# A nanobody against a TusE/DsrC/DsvC family sulfur relay protein

The binder covers a mostly helical surface of its target, a TusE/DsrC/DsvC family sulfur relay protein from Thermodesulfobacteriota. Aromatic rings and small alanines lie there among charged side chains, with a few loop residues alongside.

Target sequence: MTSIESTGQPALILCTEDGTEIEFDEEGYFMDETQWSEAVCRKLAAQCGLTEMQDQHWKVLYAYREFYAYNGRAPLNKHLKSATGMSVLEMERLFPGGLKNGARRLCGLPNPKTCQ

The binder is a nanobody (VHH) of 115 residues, with binding loops CDR1, CDR2 and CDR3.

Starting design: QLQLVESGGGLVQAGGSMRLSCAASRNIKYSSVGWHRQAPGKQRELVAKIFLGATDYADSVKGRFTISRDNTKNTVYLQMNSLKVEDTAVYYCAAVDVDIFGKYWGQGTQVTVSS

Here is the predicted structure of the unmutated complex.
Amino acid sequence: MTSIESTGQPALILCTEDGTEIEFDEEGYFMDETQWSEAVCRKLAAQCGLTEMQDQHWKVLYAYREFYAYNGRAPLNKHLKSATGMSVLEMERLFPGGLKNGARRLCGLPNPKTCQ
Amino acid sequence: QLQLVESGGGLVQAGGSMRLSCAASRNIKYSSVGWHRQAPGKQRELVAKIFLGATDYADSVKGRFTISRDNTKNTVYLQMNSLKVEDTAVYYCAAVDVDIFGKYWGQGTQVTVSS
């Protein structure tokens, strides 16, 4: 796998093991949300120190994606709480960078500035 | 592609009960599934939705209808109790496929409540 240039910086490109190149904007969001997959998500999570994705992580990430699919916008924390049954603090602890700087990027939704 | 097949509709007396089923062609553990209904001459409206452990209901059916699912059978149910004539409609199952952000609809099943 050709890794993104440097650890700790927003990735512009992630190369998957099959040679697919996935592009991210300067803030670390997917430029093409159709390229999201669990495999890609695991690689991104590992880059931020989350090397073992558990059911709790997936519940949060899929809550983001489900809300977006219905509403065309990203969920607020209250929507995530309602869907997952977790407190905001529990969800924040699951992800390096918490929800805003962690799960929000890992869930594969587009940049908030373009999501309106 | 995700396929949805509704069943369980028919004719029922007011005050009666009926259970609708929506069978999905693949795993729906992380899918959002809802029931919508459309009465003649009216717009389609959301009746009930289930995602993970969370449920949501239209005010007109709260306390009478219960949505549930069995992930081992990839099936979602709508239990309808204390049925009223105004519940007469075609009931549609809808699901959101969170992998590709597609919304999928079944063919619908008619529910007719007679007085």

The structures and effects described here are what a prediction model expects, and measured binding might differ. Numbering runs sequentially along each chain, without an antibody scheme. Target residues are always marked as such, and all others are the binder's.

At the start, CDR1 reaches target D55 through K29 and Y30, while CDR2 sets K49 against target E66 and F51 against target Y62, A63, E66 and A83. CDR3 runs past target R65. Each mutant is made from the baseline, the best design so far, and compared with it.

## G53->A and D99->E

Q: If we introduce G53->A in CDR2 and D99->E in CDR3, should we expect the binder to improve?

A: Yes, a large improvement is expected. G53 only grazes target A83, whereas A53 forms a backbone-to-backbone hydrogen bond with it, and neighbouring L52 settles against it too. E99 keeps the backbone hydrogen bond that D99 makes to target R65. Being longer, it also reaches target W36, S37 and Y62 and hydrogen-bonds to the backbone of target E38, despite that residue's like charge.

Alanine may steady the loop while glutamate adds reach, but their contributions cannot be separated. Both changes enter the baseline.

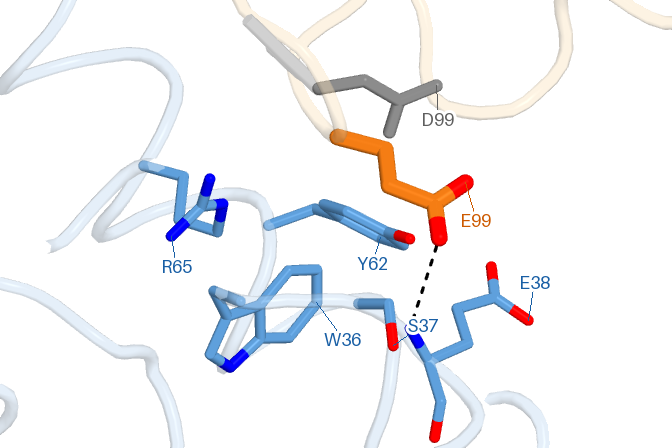
D99->E, with the old side chain in gray, the new one in orange, and target W36, S37, E38, Y62 and R65 in blue. Here and below, any dashes link polar atoms that lie close in one sampled model; the text counts only contacts that most of the models share.

## G102->K

Q: Is the G102->K mutant predicted to be a stronger binder than the baseline?

A: Yes, it is predicted to be stronger. Neither glycine nor lysine at this CDR3 position makes lasting contact with the target. Elsewhere, F101 gains contact with target E33 and V96 eases off target Y70. These small shifts do not clearly explain the gain. K102 is carried forward.

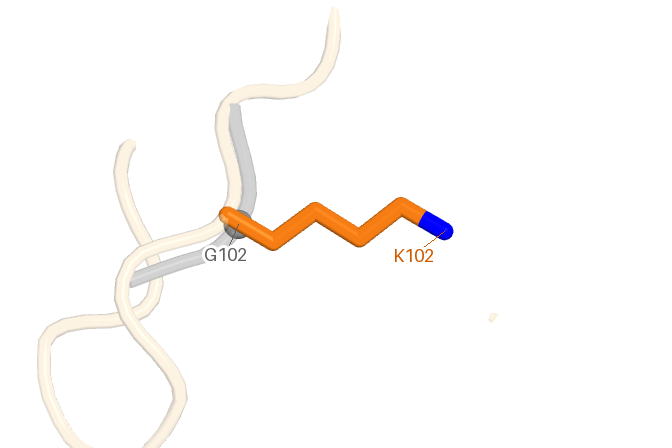
G102->K, with no target residue near enough to be drawn.

## V98->L

Q: Should V98->L in CDR3 be considered a gain-of-binding change?

A: Yes, it gains predicted binding. Like valine, leucine rests against target Y62, R65 and E66 and keeps a backbone hydrogen bond to target R65. Leucine is longer and branches farther from the backbone, so it may fit the same surface more snugly. The gain comes even though E99 loses contact with target Y62, and F101 with target E33. L98 joins the baseline.

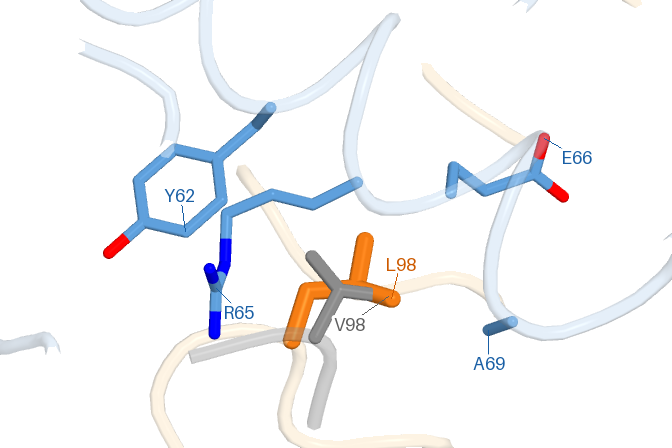
V98->L beside target Y62, R65, E66 and A69.

## Y30->F

Q: If we introduce Y30->F in CDR1, should we expect an improvement?

A: No, expect no meaningful difference. Removing the hydroxyl removes the hydrogen bond to target D55, but the ring still lies against target W58, K59 and Y62. This suggests that the hydroxyl adds little, perhaps because water can serve the aspartate about as well. The baseline keeps Y30.

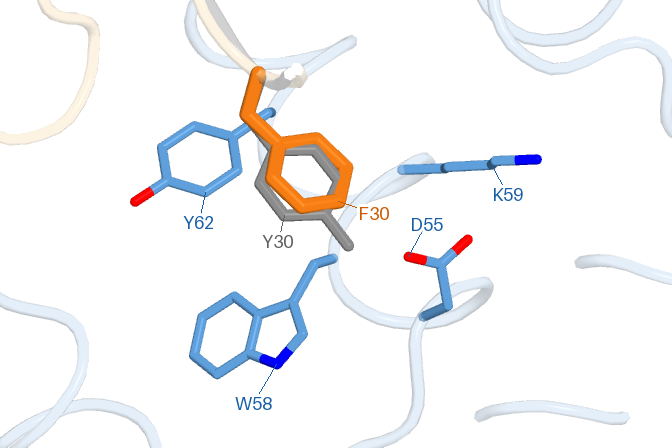
Y30->F among target D55, W58, K59 and Y62.

## F101->R

Q: Is the F101->R mutant expected to bind more strongly than the baseline?

A: No, the two are predicted to be equivalent. In CDR3, F101 leans on target R65, Y68 and A69. Arginine trades that packing for a salt bridge with target E33, while bringing its positive charge near target R65. Gains and losses may cancel, or the position may contribute little. F101 stays.

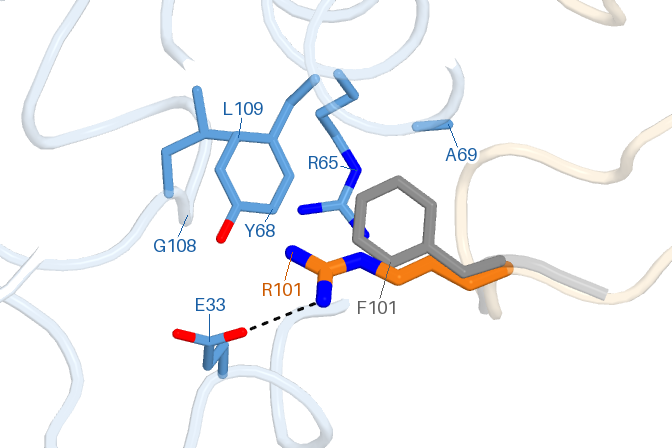
F101->R with target E33, R65, Y68, A69, G108 and L109.

## K29->N and L52->D

Q: Should K29->N in CDR1 with L52->D in CDR2 be considered a gain-of-binding pair?

A: No, the predicted loss of binding is large. K29 forms a salt bridge with target D55, whereas N29 finds no stable partner. L52 lies against target K59 and A83, whereas D52 only brushes the lysine. Y30 also loses its hydrogen bond to target D55 and its packing against target W58 and K59, and a new contact between framework L46 and target Y70 does not compensate.

This side of the interface appears to loosen, though the blame cannot be assigned to either change alone. Neither is kept.

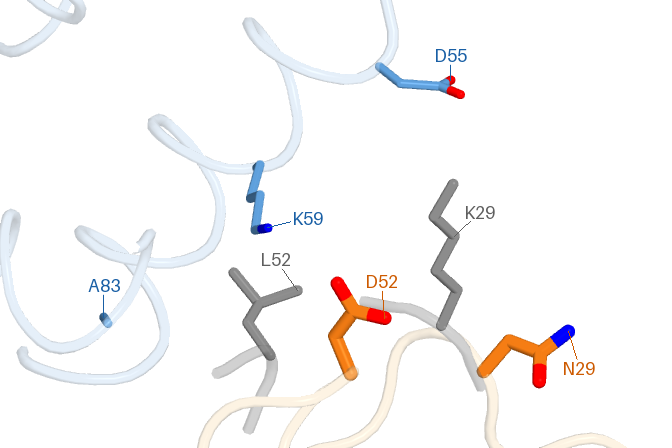
K29->N and L52->D near target D55, K59 and A83.

## L52->N

Q: If we introduce L52->N, should we expect the binder to improve?

A: No, expect a decline. Asparagine holds on to target K59 but gives up leucine's contact with target A83. The two side chains are similar in size, so a likely cause is that a polar amide is a poor partner for alanine's methyl group. The baseline retains L52.

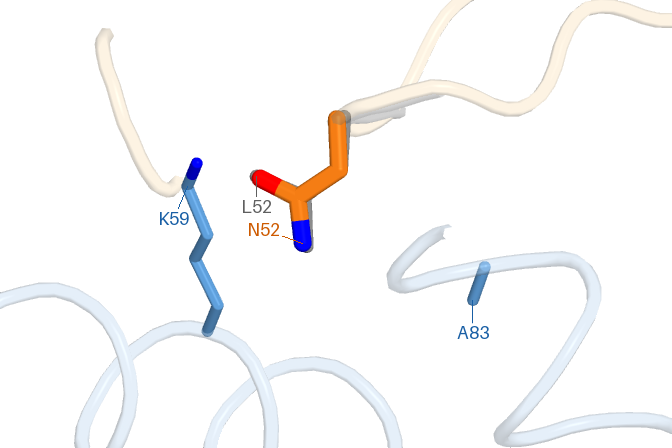
L52->N next to target K59 and A83.

## K49->L

Q: Is the CDR2 mutant K49->L predicted to be a stronger binder than the baseline?

A: No, it is predicted to be far weaker. Leucine preserves the packing against target Y70 but cannot replace lysine's salt bridge with target E66. The binder shifts, and S32 loses its hydrogen bonds to target E66 and Y70, along with its packing against that glutamate.

In the new pose, S32 makes a backbone hydrogen bond to target E66, framework H36 bonds to target Y70, and F51 meets target F67, without recovering the loss. The salt bridge probably helps hold the binder in register. K49 stays.

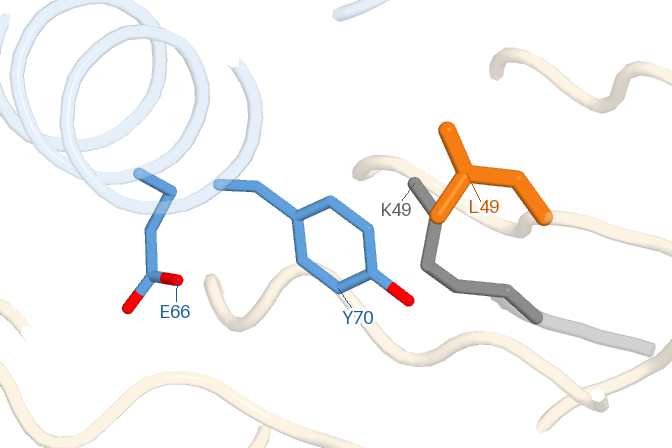
K49->L facing target E66 and Y70.

## V96->T and E99->R

Q: Should the CDR3 mutant with V96->T and E99->R be counted as gaining binding?

A: No, the computed effect is neutral. V96 only skims target Y70, while threonine's hydroxyl hydrogen-bonds to it. R99 gives up glutamate's contacts with target W36, S37 and E38, which also removes a pairing of like charges, and rests on target Y62. The backbone hydrogen bond to target R65 survives, which may be why the charge reversal is tolerated. Neither change is adopted.

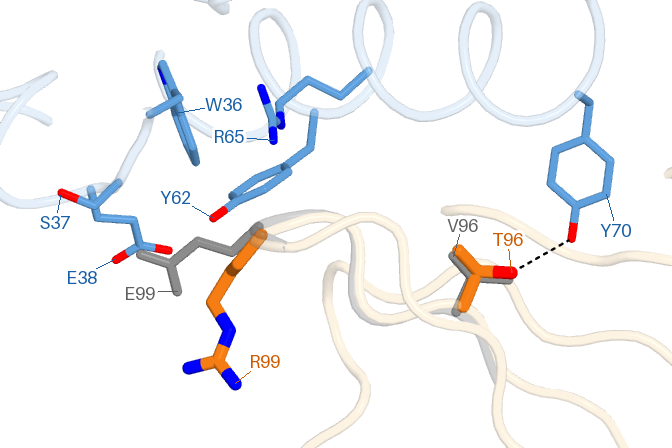
V96->T and E99->R with target W36, S37, E38, Y62, R65 and Y70.

## L98->I

Q: If we make the change L98->I, should we expect a better binder?

A: No, a decline is expected. Isoleucine touches the same target residues, Y62, R65 and E66, and keeps the backbone hydrogen bond. E99 even regains target Y62, and F101 target E33, as in the design with V98. The contacts alone do not explain the decline, but isoleucine and valine both branch next to the backbone and both rank below leucine, which points to shape. L98 remains.

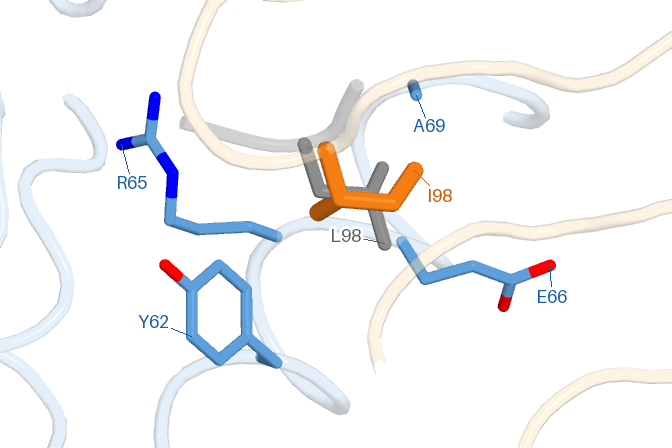
L98->I against target Y62, R65, E66 and A69.

## L52->W

Q: Is the L52->W mutant modelled as a stronger binder than the baseline?

A: No, its predicted binding is much weaker. Tryptophan still meets target K59 but loses target A83, and Y30 loses its own contact with target K59. The bulky ring may fit poorly in leucine's place and disturb the neighbouring loop, so hydrophobic character alone seems insufficient here. The change is dropped.

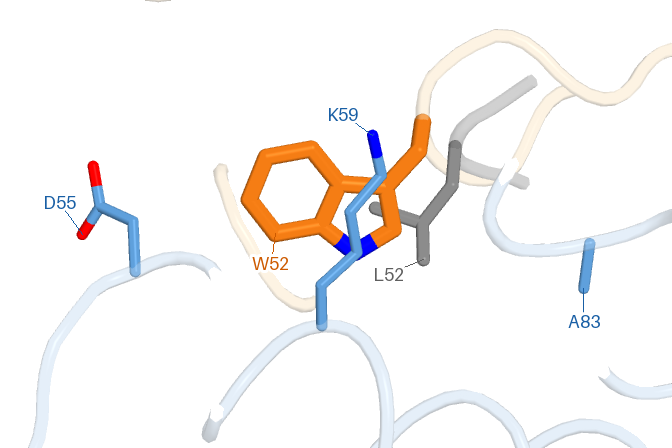
L52->W near target D55, K59 and A83.

## F101->Y

Q: Should F101->Y be considered a gain-of-binding change?

A: No, predicted binding is about the same. Tyrosine keeps the packing against target R65 and A69, loses that against target Y68, and adds a hydrogen bond to the backbone of target R65. As with arginine here, a new polar contact brings no evident benefit. The baseline is unchanged.

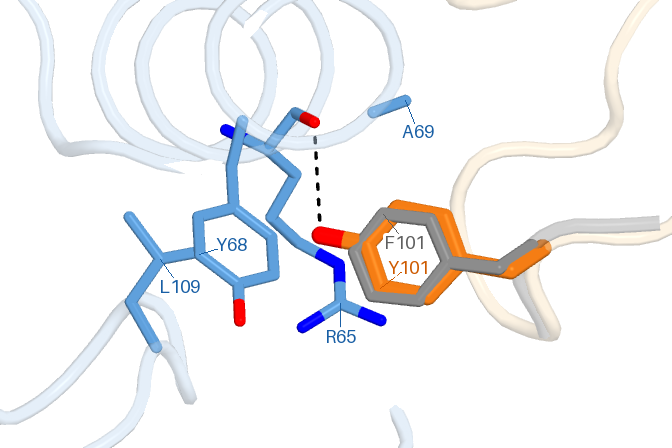
F101->Y beside target R65, Y68, A69 and L109.

## F101->V

Q: If we introduce F101->V, should we expect the binder to improve?

A: No, expect no meaningful difference. The phenyl ring covers target R65, Y68 and A69, while the smaller valine makes only glancing contact with the arginine and alanine. Since arginine, tyrosine and valine all match phenylalanine, this side chain probably carries little of the interface. F101 is left in place.

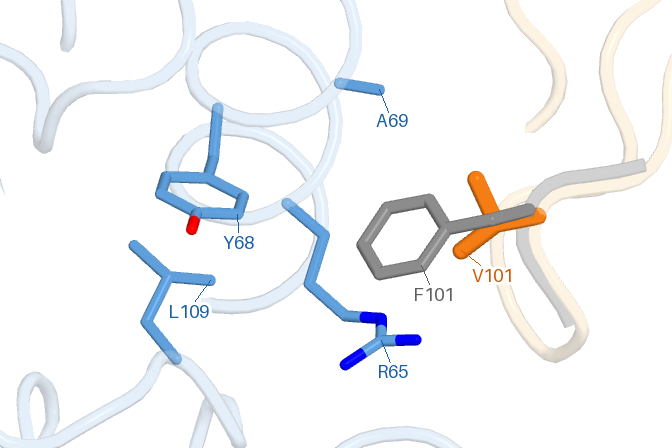
F101->V beside target R65, Y68, A69 and L109.

## A53->K and V96->T

Q: Is the mutant with A53->K and V96->T predicted to bind more strongly than the baseline?

A: No, it is computed to be equivalent. K53 keeps alanine's hydrogen bond to target A83. That bond joins the two backbones, which may explain why a long, charged side chain is accepted. T96, like valine, hardly reaches target Y70 in this mutant. Neither change is carried forward.

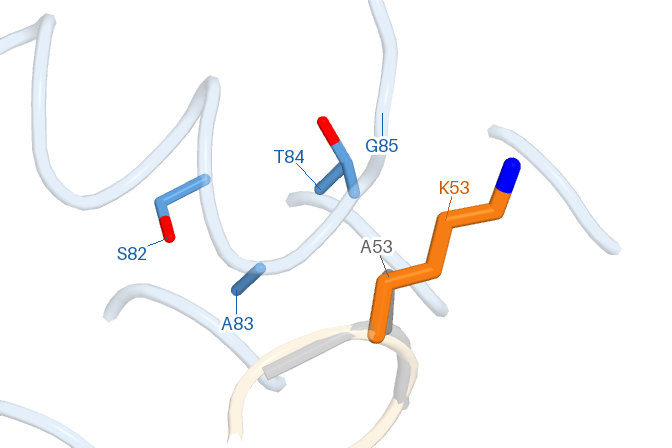
A53->K alongside target S82, A83, T84 and G85.

## F51->M

Q: Should F51->M in CDR2 be counted as a gain-of-binding change?

A: No, it is predicted to lose a great deal of binding. F51 spans target Y62, A63, E66 and A83, and methionine loses both alanines. The effect spreads: Y30 leaves target K59, while L52's packing and A53's backbone hydrogen bond with target A83 both disappear. The broad, rigid ring probably seats CDR2 in a way that a flexible chain cannot. F51 stays.

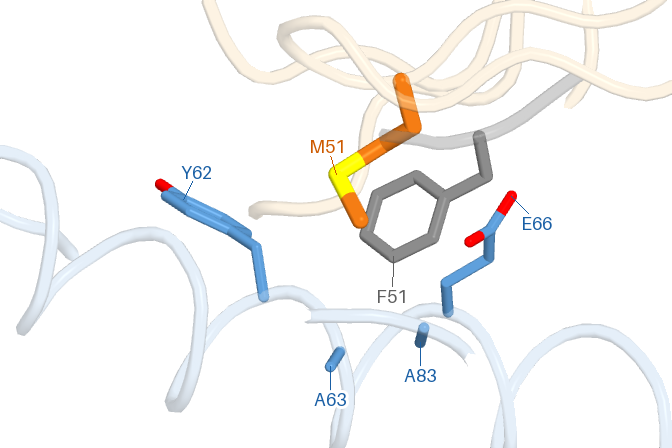
F51->M among target Y62, A63, E66 and A83.

## V96->T

Q: If we introduce V96->T alone, should we expect an improvement?

A: No, expect essentially the same binding. Valine and threonine have similar shapes, and here both only graze target Y70. This suggests that T96 hides no large effect of R99 or K53 in the earlier paired mutants. The baseline keeps V96.

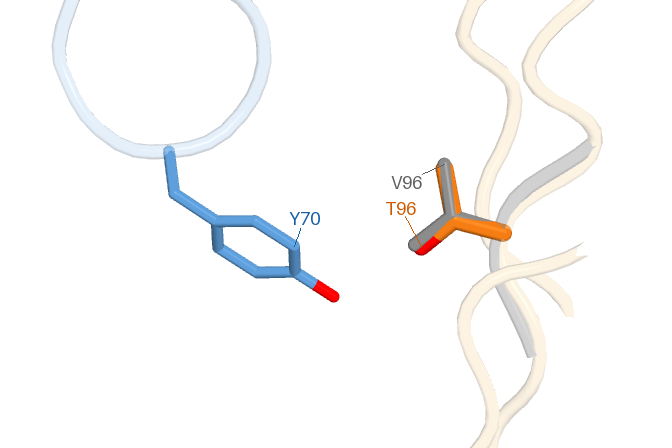
V96->T next to target Y70.

## L98->K

Q: Is the L98->K mutant expected to be a stronger binder than the baseline?

A: No, it is predicted to be far weaker. Lysine retains contact with target Y62 and the backbone hydrogen bond to target R65, but loses leucine's packing against target R65 and E66. V96 gains contact with target Y70 without making up the difference. Lysine forms no salt bridge, so it probably places an uncompensated charge where a nonpolar group fits better. L98 is retained.

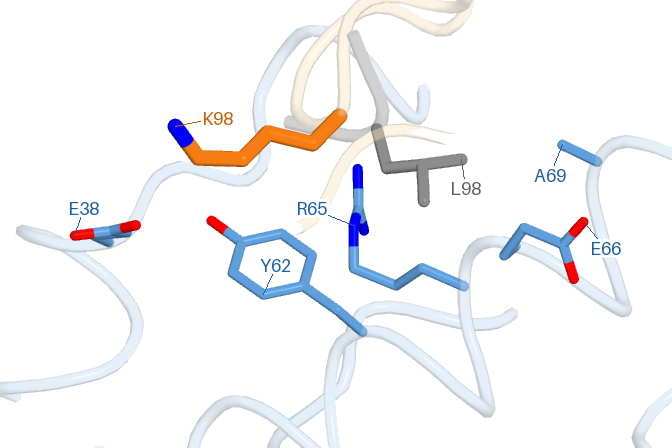
L98->K with target E38, Y62, R65, E66 and A69.

## G53->A, D99->E, G102->K and V98->L together

The best design of the series carries these four changes. It ranks far above the start, and its interface is predicted with confidence.

Final design: QLQLVESGGGLVQAGGSMRLSCAASRNIKYSSVGWHRQAPGKQRELVAKIFLAATDYADSVKGRFTISRDNTKNTVYLQMNSLKVEDTAVYYCAAVDLEIFKKYWGQGTQVTVSS

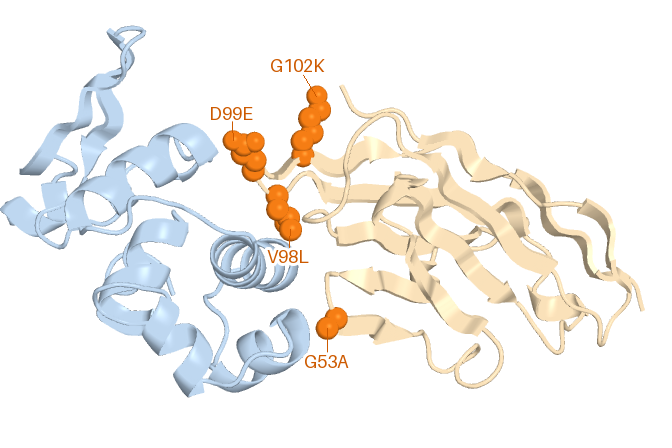
The whole final complex, with the target in pale blue, the binder in pale orange and the side chains that differ from the start as orange spheres.

## What this target wants from a binder

The predictions favor well-fitted nonpolar side chains beside a salt bridge. In CDR2, that means a positive K49 for target E66, an aromatic F51 across target Y62, A63, E66 and A83, and a medium-sized hydrophobic L52 touching target K59 and A83. In CDR3, it means leucine at 98 against target Y62, R65 and E66.

A53 and E99 are favored as a pair, though both positions accept other side chains that preserve their backbone hydrogen bonds. K102 is favored without any clear contact to explain it. In CDR1, either tyrosine or phenylalanine serves at 30, and keeping K29 opposite target D55 is prudent, although it is never tested alone. Positions 96 and 101 are indifferent to the replacements tried.

The predictions argue against replacing the charge at 49 with leucine, exchanging the ring at 51 for a flexible chain, putting a polar or very bulky residue at 52, and using valine, isoleucine or especially lysine at 98.